# Fitting a nanobody to a sigma factor's helices

A tyrosine, with its broad ring and polar tip, is the most distinctive residue of this helical site, where hydrophobic side chains lie among charged and polar ones. The target is a sigma factor from Bacillaceae, possibly a single domain of it, and the binder is a nanobody. All structures and binding effects described here are computed, and none is measured.

Target sequence: MKGPNHKLIQKAIKGNKKAFEQLIMKHHEQMYRTAFLYVRNKEDALDIVQEATYQALVSIHTLKNPEYFMTWFTKIIIRCSGQVIEKRKMLCR

Starting nanobody: QVQLQESGGGLVQAGGSLRLSCAVSGIDASGAGTYWYRQAPGKQRELVAIILMFGGIGYADSAKGRFTISRDNTKNTVYLQMDNLKPEDTAVYYCNARRGLANYWGQGTQVTVSS

In silico complex, binder last:
């Protein structure tokens, strides 16, 4: 069964920039909440959302199945969150 | 070479408005996240507003309702409209652009709000 964003995700995978922007706008609050759970800092969470969005832009064409978009994107956010945490440990401690 | 140039700062009376500009060269501003920071004397630098590469916008609590961030892609410029200014807004304002690991800063523009 196709999810409600299936066609939008398909367009984004094919390089439709407007579709990608719409998809990001639909999910940016959840992206922020996910990042915030890891870093507990508003500025860092916004920075993670920006970085994850960029990484998603350059790699969404590799997503084979639109139904996995949320899992795929969440993995990017978690990876970016871990990178910020490691930078903080090195710089602040 | 990527360069960010802030402009539009100055002296303004409390309650007034200023529009800051961050002119971006060397990259497309729409391909980066653009952050406005400010630093008042004796204080740590703080985030004021962000516009994400696809138009998502965030504000610090101190800026909400008074400041508006926007981007004009035809001029490759990011703006910070600051309304109802208060003496507490006095600071040097910096724009910052980020794309992947790349991190670029402007030199800052002074904003002074007199009571």
């Amino acid at each position: 069964m196709k999810g409600p964003n299936h066609k939008l995700i398909q367009k984004a995978i094919k390089g439709n920039k407007k579709a990608f922007e719409q998809l990001i706008m639909k999910h940016h609050e959840q992206m922020y909440r996910t990042a915030f759970l890891y870093v507990r800092n508003k500025e860092d969470a916004l920075d993670i959302v920006q970085e994850a969005t960029y990484q998603a832009l350059v790699s969404i064409h590799t997503l084979k199945n639109p139904e996995y978009f949320m899992t795929w994107f969440t993995k990017i956010i978690i990876r970016c969150s871990g990178q910020v945490i490691e930078k903080r440990k090195m710089l602040c401690r | 070479q990527v360069q960010l140039q802030e402009s539009g700062g100055g002296l303004v009376q409390a309650g007034g408005s200023l529009r800051l500009s961050c002119a971006v060269s060397g990259i497309d501003a729409s391909g980066a996240g653009t952050y406005w920071y400010r630093q008042a004397p004796g204080k740590q630098r703080e985030l004021v507003a962000i516009i994400l590469m696809f138009g998502g916008i965030g504000y610090a609590d101190s800026a909400k309702g008074r400041f508006t961030i926007s981007r004009d892609n035809t001029k490759n410029t990011v703006y910070l409209q600051m309304d109802n200014l208060k003496p507490e807004d006095t600071a040097v304002y910096y724009c910052n652009a980020r794309r992947g690991l790349a991190n670029y800063w402007g030199q800052g523009t002074q904003v002074t709000v007199s009571s």

Numbering runs sequentially along each chain, without an antibody numbering scheme. Mutations are always in the nanobody, and target residues are identified as such. Each variant is made from, and compared with, the parent sequence, meaning the top-ranked design at that point.

## CDR2 and neighbouring CDR1

Problem: What happens when F54R puts arginine in CDR2?

Solution: The variant ranks lower. Phe54 rests against target Phe20, Glu21, Thr53 and Leu57, whereas the arginine variant cannot be placed reliably. This largely nonpolar patch probably suits a ring better than a charge, despite the glutamate.

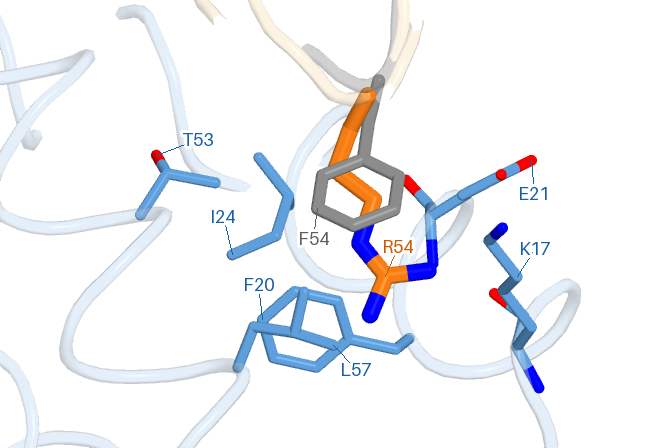
F54R is overlaid on the parent's pose near target Phe20, Glu21, Thr53 and Leu57, with the old side chain gray, the new one orange and target residues blue. These views use one predicted model apiece and draw its polar contacts as dashes; the description keeps to bonds found in a majority of the models.

Problem: How does A32Q, in CDR1, fare?

Solution: It is expected to reduce affinity. Ala32 only grazes target Gln50, and with glutamine the model finds no dependable binding position. There may be little room for a longer side chain.

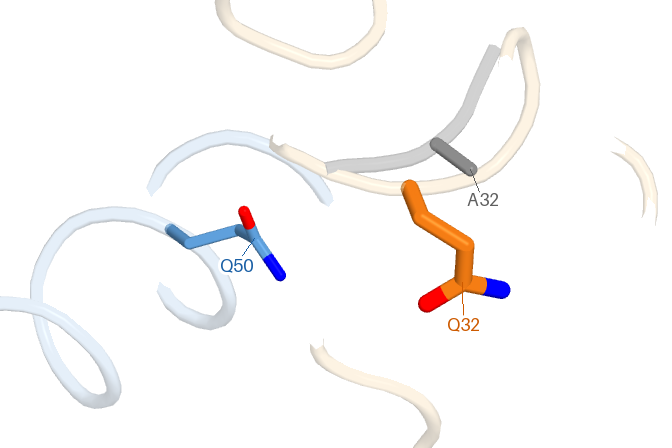
A32Q is shown beside target Gln50.

Problem: What does M53I do in CDR2?

Solution: The model makes this variant less likely to bind. Met53 hydrogen-bonds through its backbone to target Gln50 and lies against target Gln50, Thr53 and Tyr54. With isoleucine the pose is uncertain, perhaps because a branched side chain cannot follow the surface as flexible methionine does.

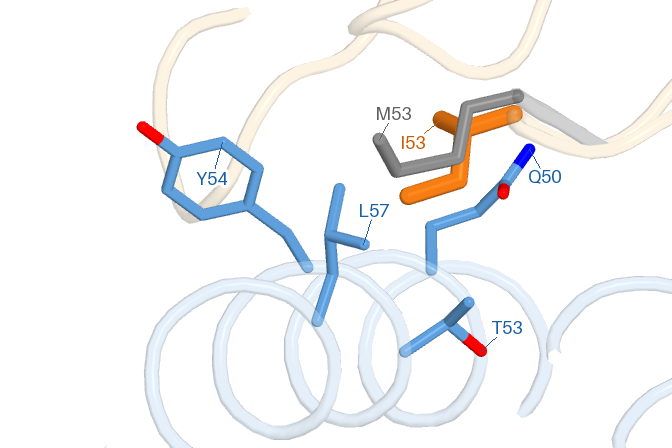
M53I is shown with target Gln50, Thr53, Tyr54 and Leu57.

Problem: What follows from G56D in the same loop?

Solution: The mutation is predicted to destabilize the complex. Gly56 just brushes target Met25, and the aspartate variant has no trustworthy pose. A charge may be unwelcome beside methionine, or the loop may need glycine's flexibility.

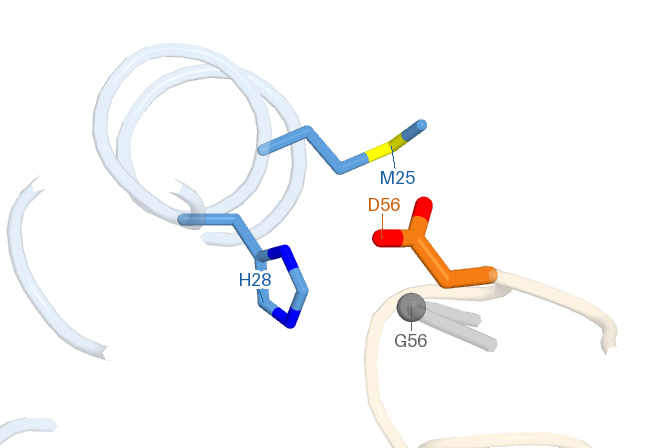
G56D is shown near target Met25 and His28.

Problem: How does L52F, also in CDR2, compare?

Solution: It ranks far higher and becomes the parent sequence. Leu52 lies against target Gln50, while Phe52 also reaches target Leu46 and Val49, plausibly covering more nonpolar surface. Phe54 exchanges target Phe20 and Leu57 for target Ile24 and Met25, and Ser30 gains a hydrogen bond to target Lys17.

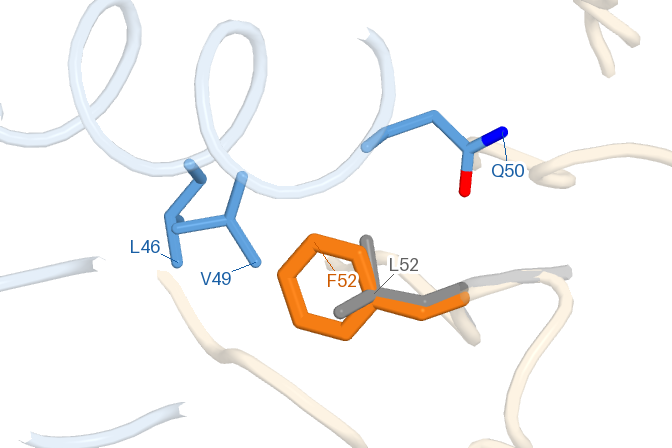
L52F is shown with target Leu46, Val49 and Gln50.

Problem: What is the joint effect of G31D and A32E in CDR1 and F54M in CDR2?

Solution: Predicted affinity falls sharply. In the parent sequence, Gly31 skims target Lys17, Ala32 skims target Gln50, and Phe54 nestles among target Glu21, Ile24, Met25, His28, Val49 and Thr53. The variant cannot be docked with confidence. Either the added charges or the missing ring could be responsible.

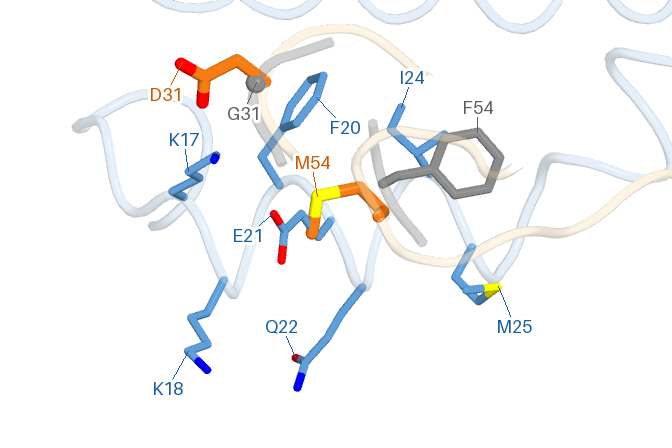
F54M and G31D are overlaid on the parent's pose near target Lys17, Glu21, Ile24 and Met25.

Problem: What about F54Y and G56Y in CDR2, with R98V in CDR3?

Solution: This variant is much less likely to bind, by the model, and its placement is unresolved. It adds a hydroxyl to the well-surrounded Phe54 ring, introduces bulk beside target Met25, and removes the Arg98 side chain that forms a salt bridge with target Asp47. These effects cannot be separated.

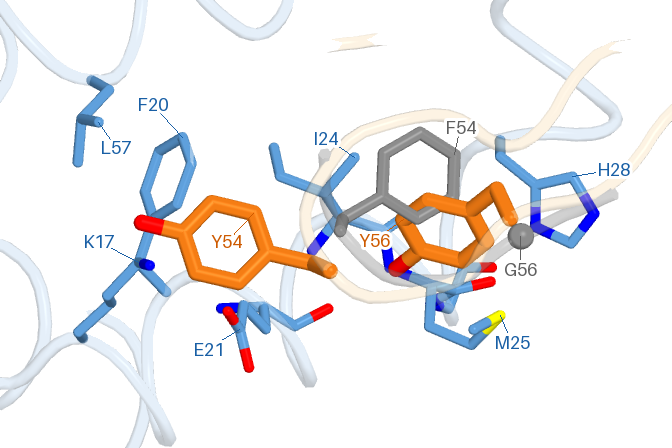
F54Y and G56Y are overlaid on the parent's pose near target Glu21, Ile24, Met25 and His28.

## CDR3 and the acidic surface

Problem: What does R98K alone do in CDR3?

Solution: It is expected to enhance affinity, and it is carried forward. Lysine, like arginine, forms a salt bridge with target Asp47, and framework Leu47 gains a backbone hydrogen bond to target Glu43. The slimmer side chain may let the nanobody settle differently, but the contacts explain little.

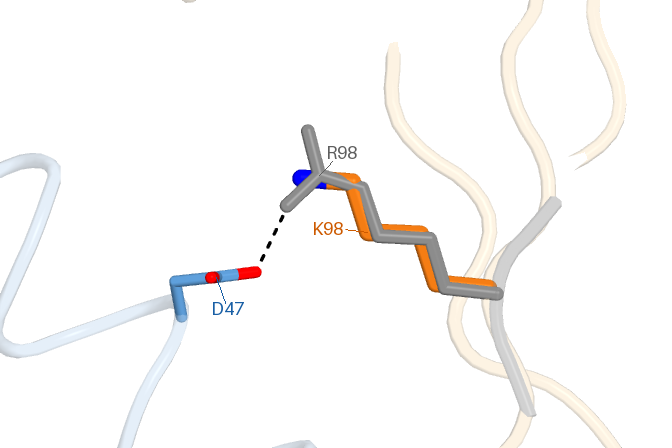
R98K is shown beside target Asp47.

Problem: How do G31S, G58E and G100N, one in each CDR, perform together?

Solution: The variant ranks higher and takes over as the parent sequence. Gly100 only grazes target Glu51 and Tyr54, whereas Asn100 lies against that tyrosine and hydrogen-bonds to target Gln55 and, through its backbone, to target Glu51. Glu58 meets target Leu46 more fully than glycine does, and Ser31 makes new, faint contact with target Lys17, Gln50 and Tyr54.

Gly33 and Lys98 gain backbone hydrogen bonds to target Gln50, and Lys98 now rests against target Asp47. The framework loses the Leu47 hydrogen bond and a salt bridge from Asp61 to target Lys42, but also a like-charge approach between Lys64 and that lysine. Asn100 looks useful, though no mutation can be credited alone.

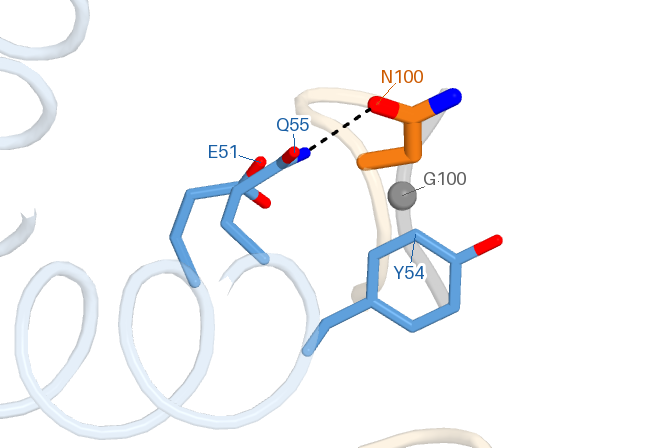
G100N is shown with target Glu51, Tyr54 and Gln55.

Problem: What is the effect of reversing a CDR3 charge with R99D?

Solution: The complex is predicted to be less stable. Both arginine and aspartate contact target Tyr54, so no lost partner explains the drop. Repulsion from nearby target Glu51 is a reasonable guess.

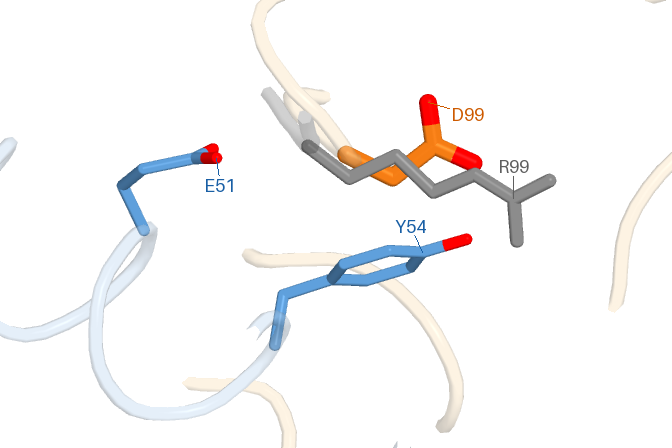
R99D is shown with target Glu51 and Tyr54.

Problem: How does G56N in CDR2 combine with K98G and N100Q in CDR3?

Solution: The combination ranks far lower. Asn56 makes firmer contact with target Met25, but Gly98 gives up lysine's hold on target Asp47 and Gln50. Gln100 keeps the backbone bond to target Glu51 while losing target Tyr54 and Gln55. The CDR1 hydrogen bonds from Ser30 and Gly33 also disappear, suggesting that the loops support one another.

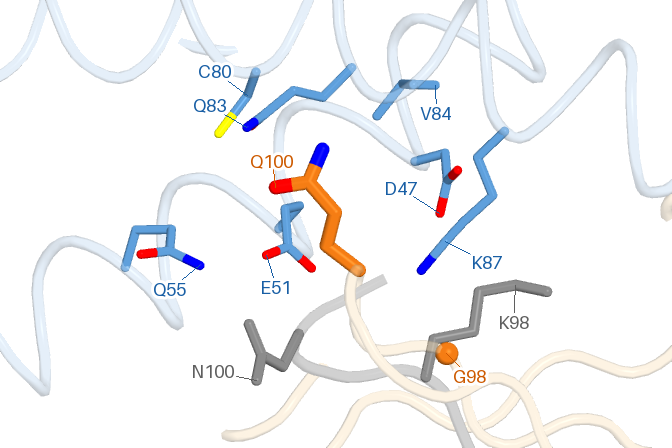
N100Q and K98G are shown with target Asp47, Glu51 and Gln55.

## The loops around target Gln50

Problem: What happens with S31G and G33L in CDR1, plus E58G in CDR2?

Solution: A large loss of affinity is expected, and no reliable pose emerges. Positions 31 and 58 return to glycine, removing the side chains that touch target Tyr54 and Leu46, respectively. Earlier designs dock with those glycines, so suspicion falls on Leu33, which may crowd the spot where Gly33 bonds to target Gln50.

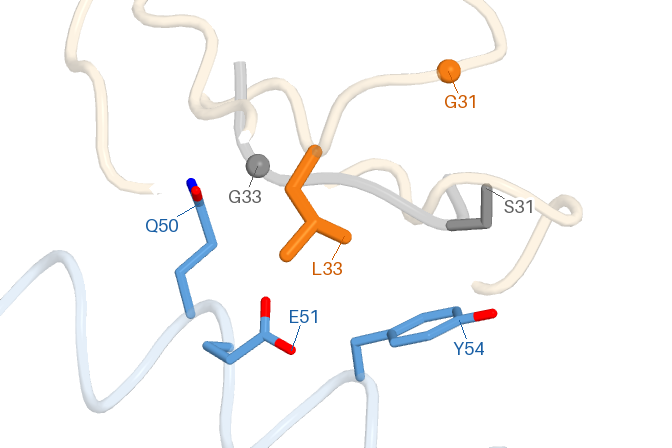
G33L and S31G are shown with target Gln50, Glu51 and Tyr54.

Problem: How do S31W, F54V and K98T, spread over the three CDRs, compare?

Solution: Together they are predicted to destabilize the complex greatly. Trp31 leans on target Tyr54 and Leu57, where serine makes little contact, but Val54 falls short of target His28, Val49 and Thr53. Thr98 touches target Asp47 and Gln50 without lysine's backbone bond, and Ser30 and Gly33 lose their hydrogen bonds. The added bulk apparently cannot offset these losses.

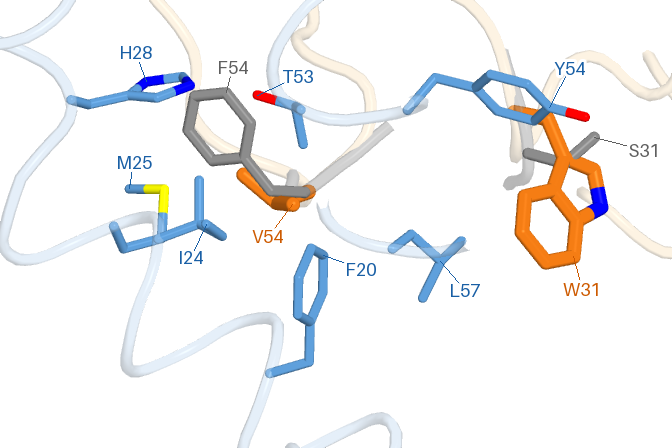
F54V and S31W are shown with target Ile24, Met25, His28, Tyr54 and Leu57.

Problem: What does F54I do on its own in CDR2?

Solution: It ranks lower. Isoleucine retains target Glu21, Ile24, Met25 and Thr53 but misses target His28 and Val49, although Phe52 picks up the histidine. The bonds from Ser30 to target Lys17 and from Lys98 to target Gln50 are lost. Hydrophobicity alone seems insufficient here, and the ring's size and shape probably matter.

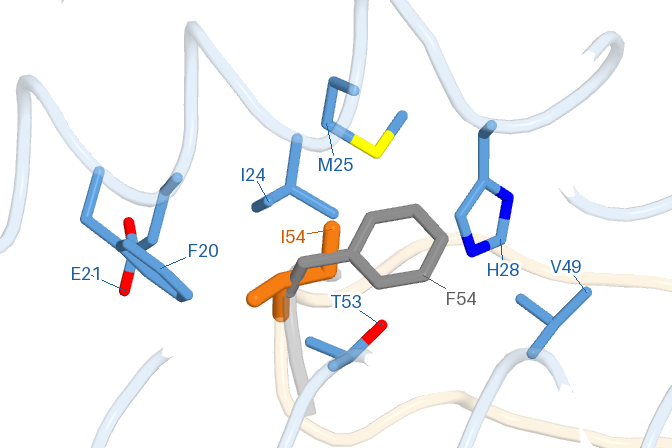
F54I is shown with target Ile24, Met25, His28, Val49 and Thr53.

Problem: What results from I50V and F52M in CDR2, with N100W in CDR3?

Solution: By the model, binding becomes far less likely. Val50 still meets target Leu46, and Met52 keeps phenylalanine's partners while adding target His28. Trp100 lies against target Glu51 and Tyr54 but lacks asparagine's hydrogen bonds, and Ser30 releases target Lys17. Lost polar contacts may contribute, though no single cause is isolated.

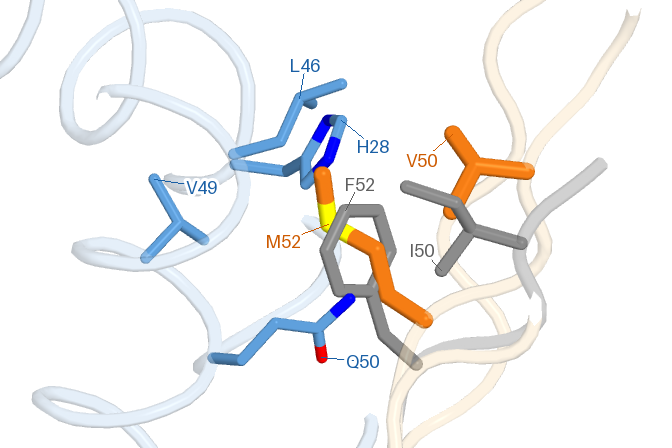
F52M and I50V are shown with target His28, Leu46, Val49 and Gln50.

## Along the CDR3 and CDR1 contacts

Problem: How does CDR3 respond to R99V, L101S and A102S?

Solution: The ranking is essentially unchanged, and the parent sequence stays. Val99 keeps the contact with target Tyr54, suggesting that a positive charge is unnecessary there. Ser101 loses leucine's contacts with target Gln83 and Lys87, but keeps the backbone bond to target Glu51 and adds a side-chain bond to it. Position 102 has no lasting contact either way, while Ser31 gains a hydrogen bond to target Lys17. Gains and losses may cancel.

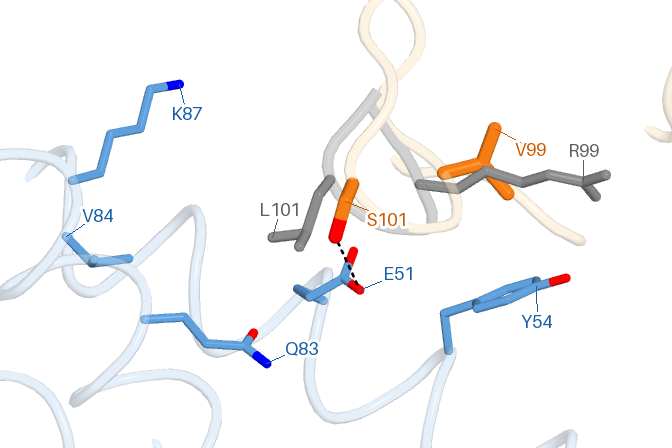
L101S and R99V are shown with target Glu51, Tyr54, Gln83 and Lys87.

Problem: What does G33H do in CDR1?

Solution: It is expected to reduce affinity sharply. Gly33 offers its backbone to target Gln50, and with histidine the model cannot settle on a pose. Together with the Leu33 variant, this suggests that the close approach leaves no room for a bulky side chain.

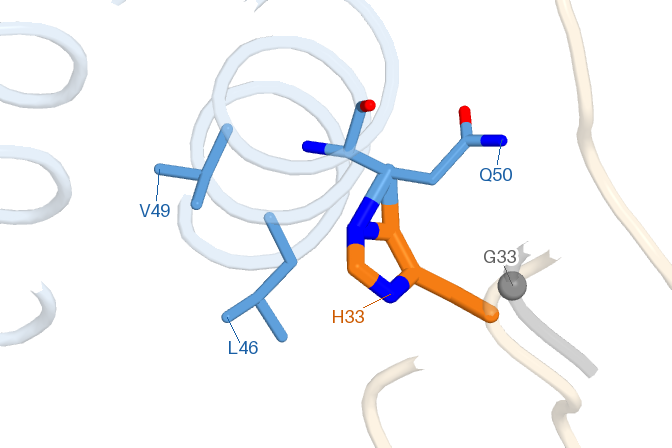
G33H is shown with target Leu46, Val49 and Gln50.

Problem: What about A32S, next door?

Solution: Predicted binding stays about level, so the mutation is not kept. Serine grazes target Gln50 just as alanine does, although Lys98 loses its backbone bond to that glutamine. Set beside the glutamine and glutamate variants, this suggests that position 32 prefers small residues.

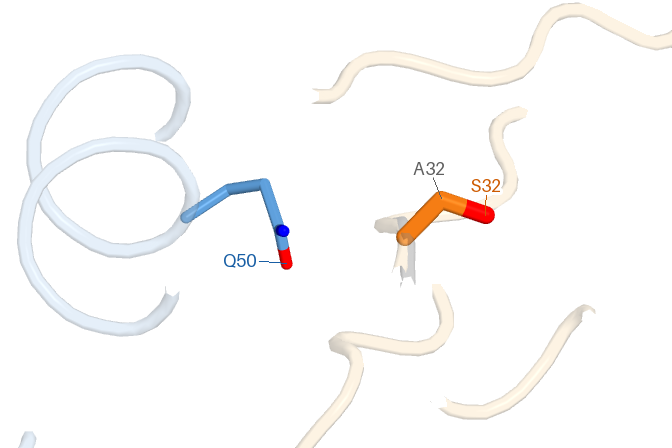
A32S is shown beside target Gln50.

Problem: How do S31Y and Y35L in CDR1 combine with F54V in CDR2?

Solution: The variant ranks much lower. Tyr31 goes beyond serine's light touch, lying against target Tyr54 and Leu57 and making a backbone bond to target Gln50. However, Leu35 forfeits tyrosine's hydrogen bond and packing with target Asp47, merely brushing target Leu46. Val54 again misses target His28, Val49 and Thr53. These losses probably outweigh the gains.

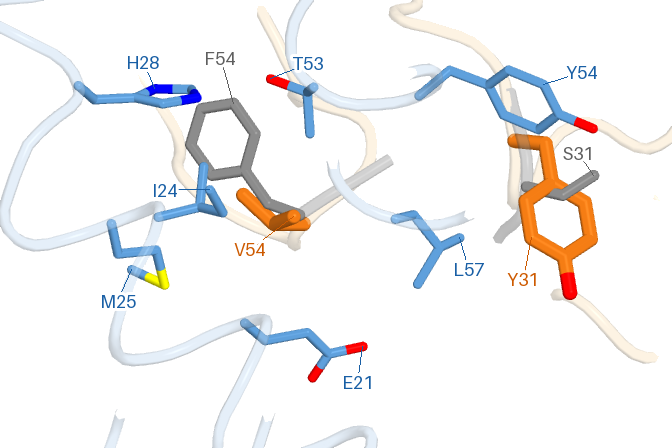
F54V and S31Y are shown with target Ile24, Met25, His28, Tyr54 and Leu57.

## What the target wants from a binder

The best design carries G31S, L52F, G58E, R98K and G100N. It ranks far above the starting nanobody, and its interface is predicted with confidence.

Final nanobody: QVQLQESGGGLVQAGGSLRLSCAVSGIDASSAGTYWYRQAPGKQRELVAIIFMFGGIEYADSAKGRFTISRDNTKNTVYLQMDNLKPEDTAVYYCNAKRNLANYWGQGTQVTVSS

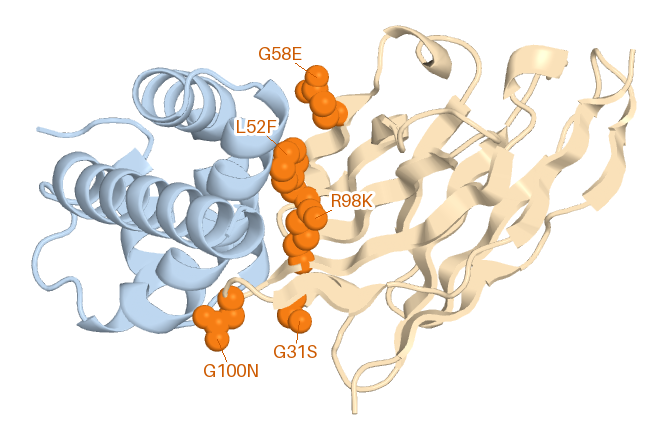
The final complex is shown with the target pale blue, the nanobody pale orange and the side chains that differ from the start as orange spheres.

The predictions favor a hydrophobic core in CDR2. Phe52 covers target Leu46, Val49 and Gln50, flexible Met53 reaches target Thr53, Tyr54 and Leu57, and Phe54 fills the patch around target Ile24, Met25 and His28. Every variant replacing Phe54 ranks lower.

Around that core, they favor hydrogen bonding. Target Gln50 engages the backbones of Gly33, Met53 and Lys98, while Ser30 bonds to target Lys17 and Tyr35 to target Asp47. Lysine is preferred to arginine at position 98, and Asn100 suits target Glu51, Tyr54 and Gln55, although it is never tested alone. Positions 99, 101 and 102 appear more tolerant.

The predictions argue against bulk at position 33, long side chains at 32, isoleucine at 53 and aspartate at 56 or 99. Extra contacts from a large ring at position 31 do not rescue variants that give up Phe54 and the surrounding hydrogen bonds.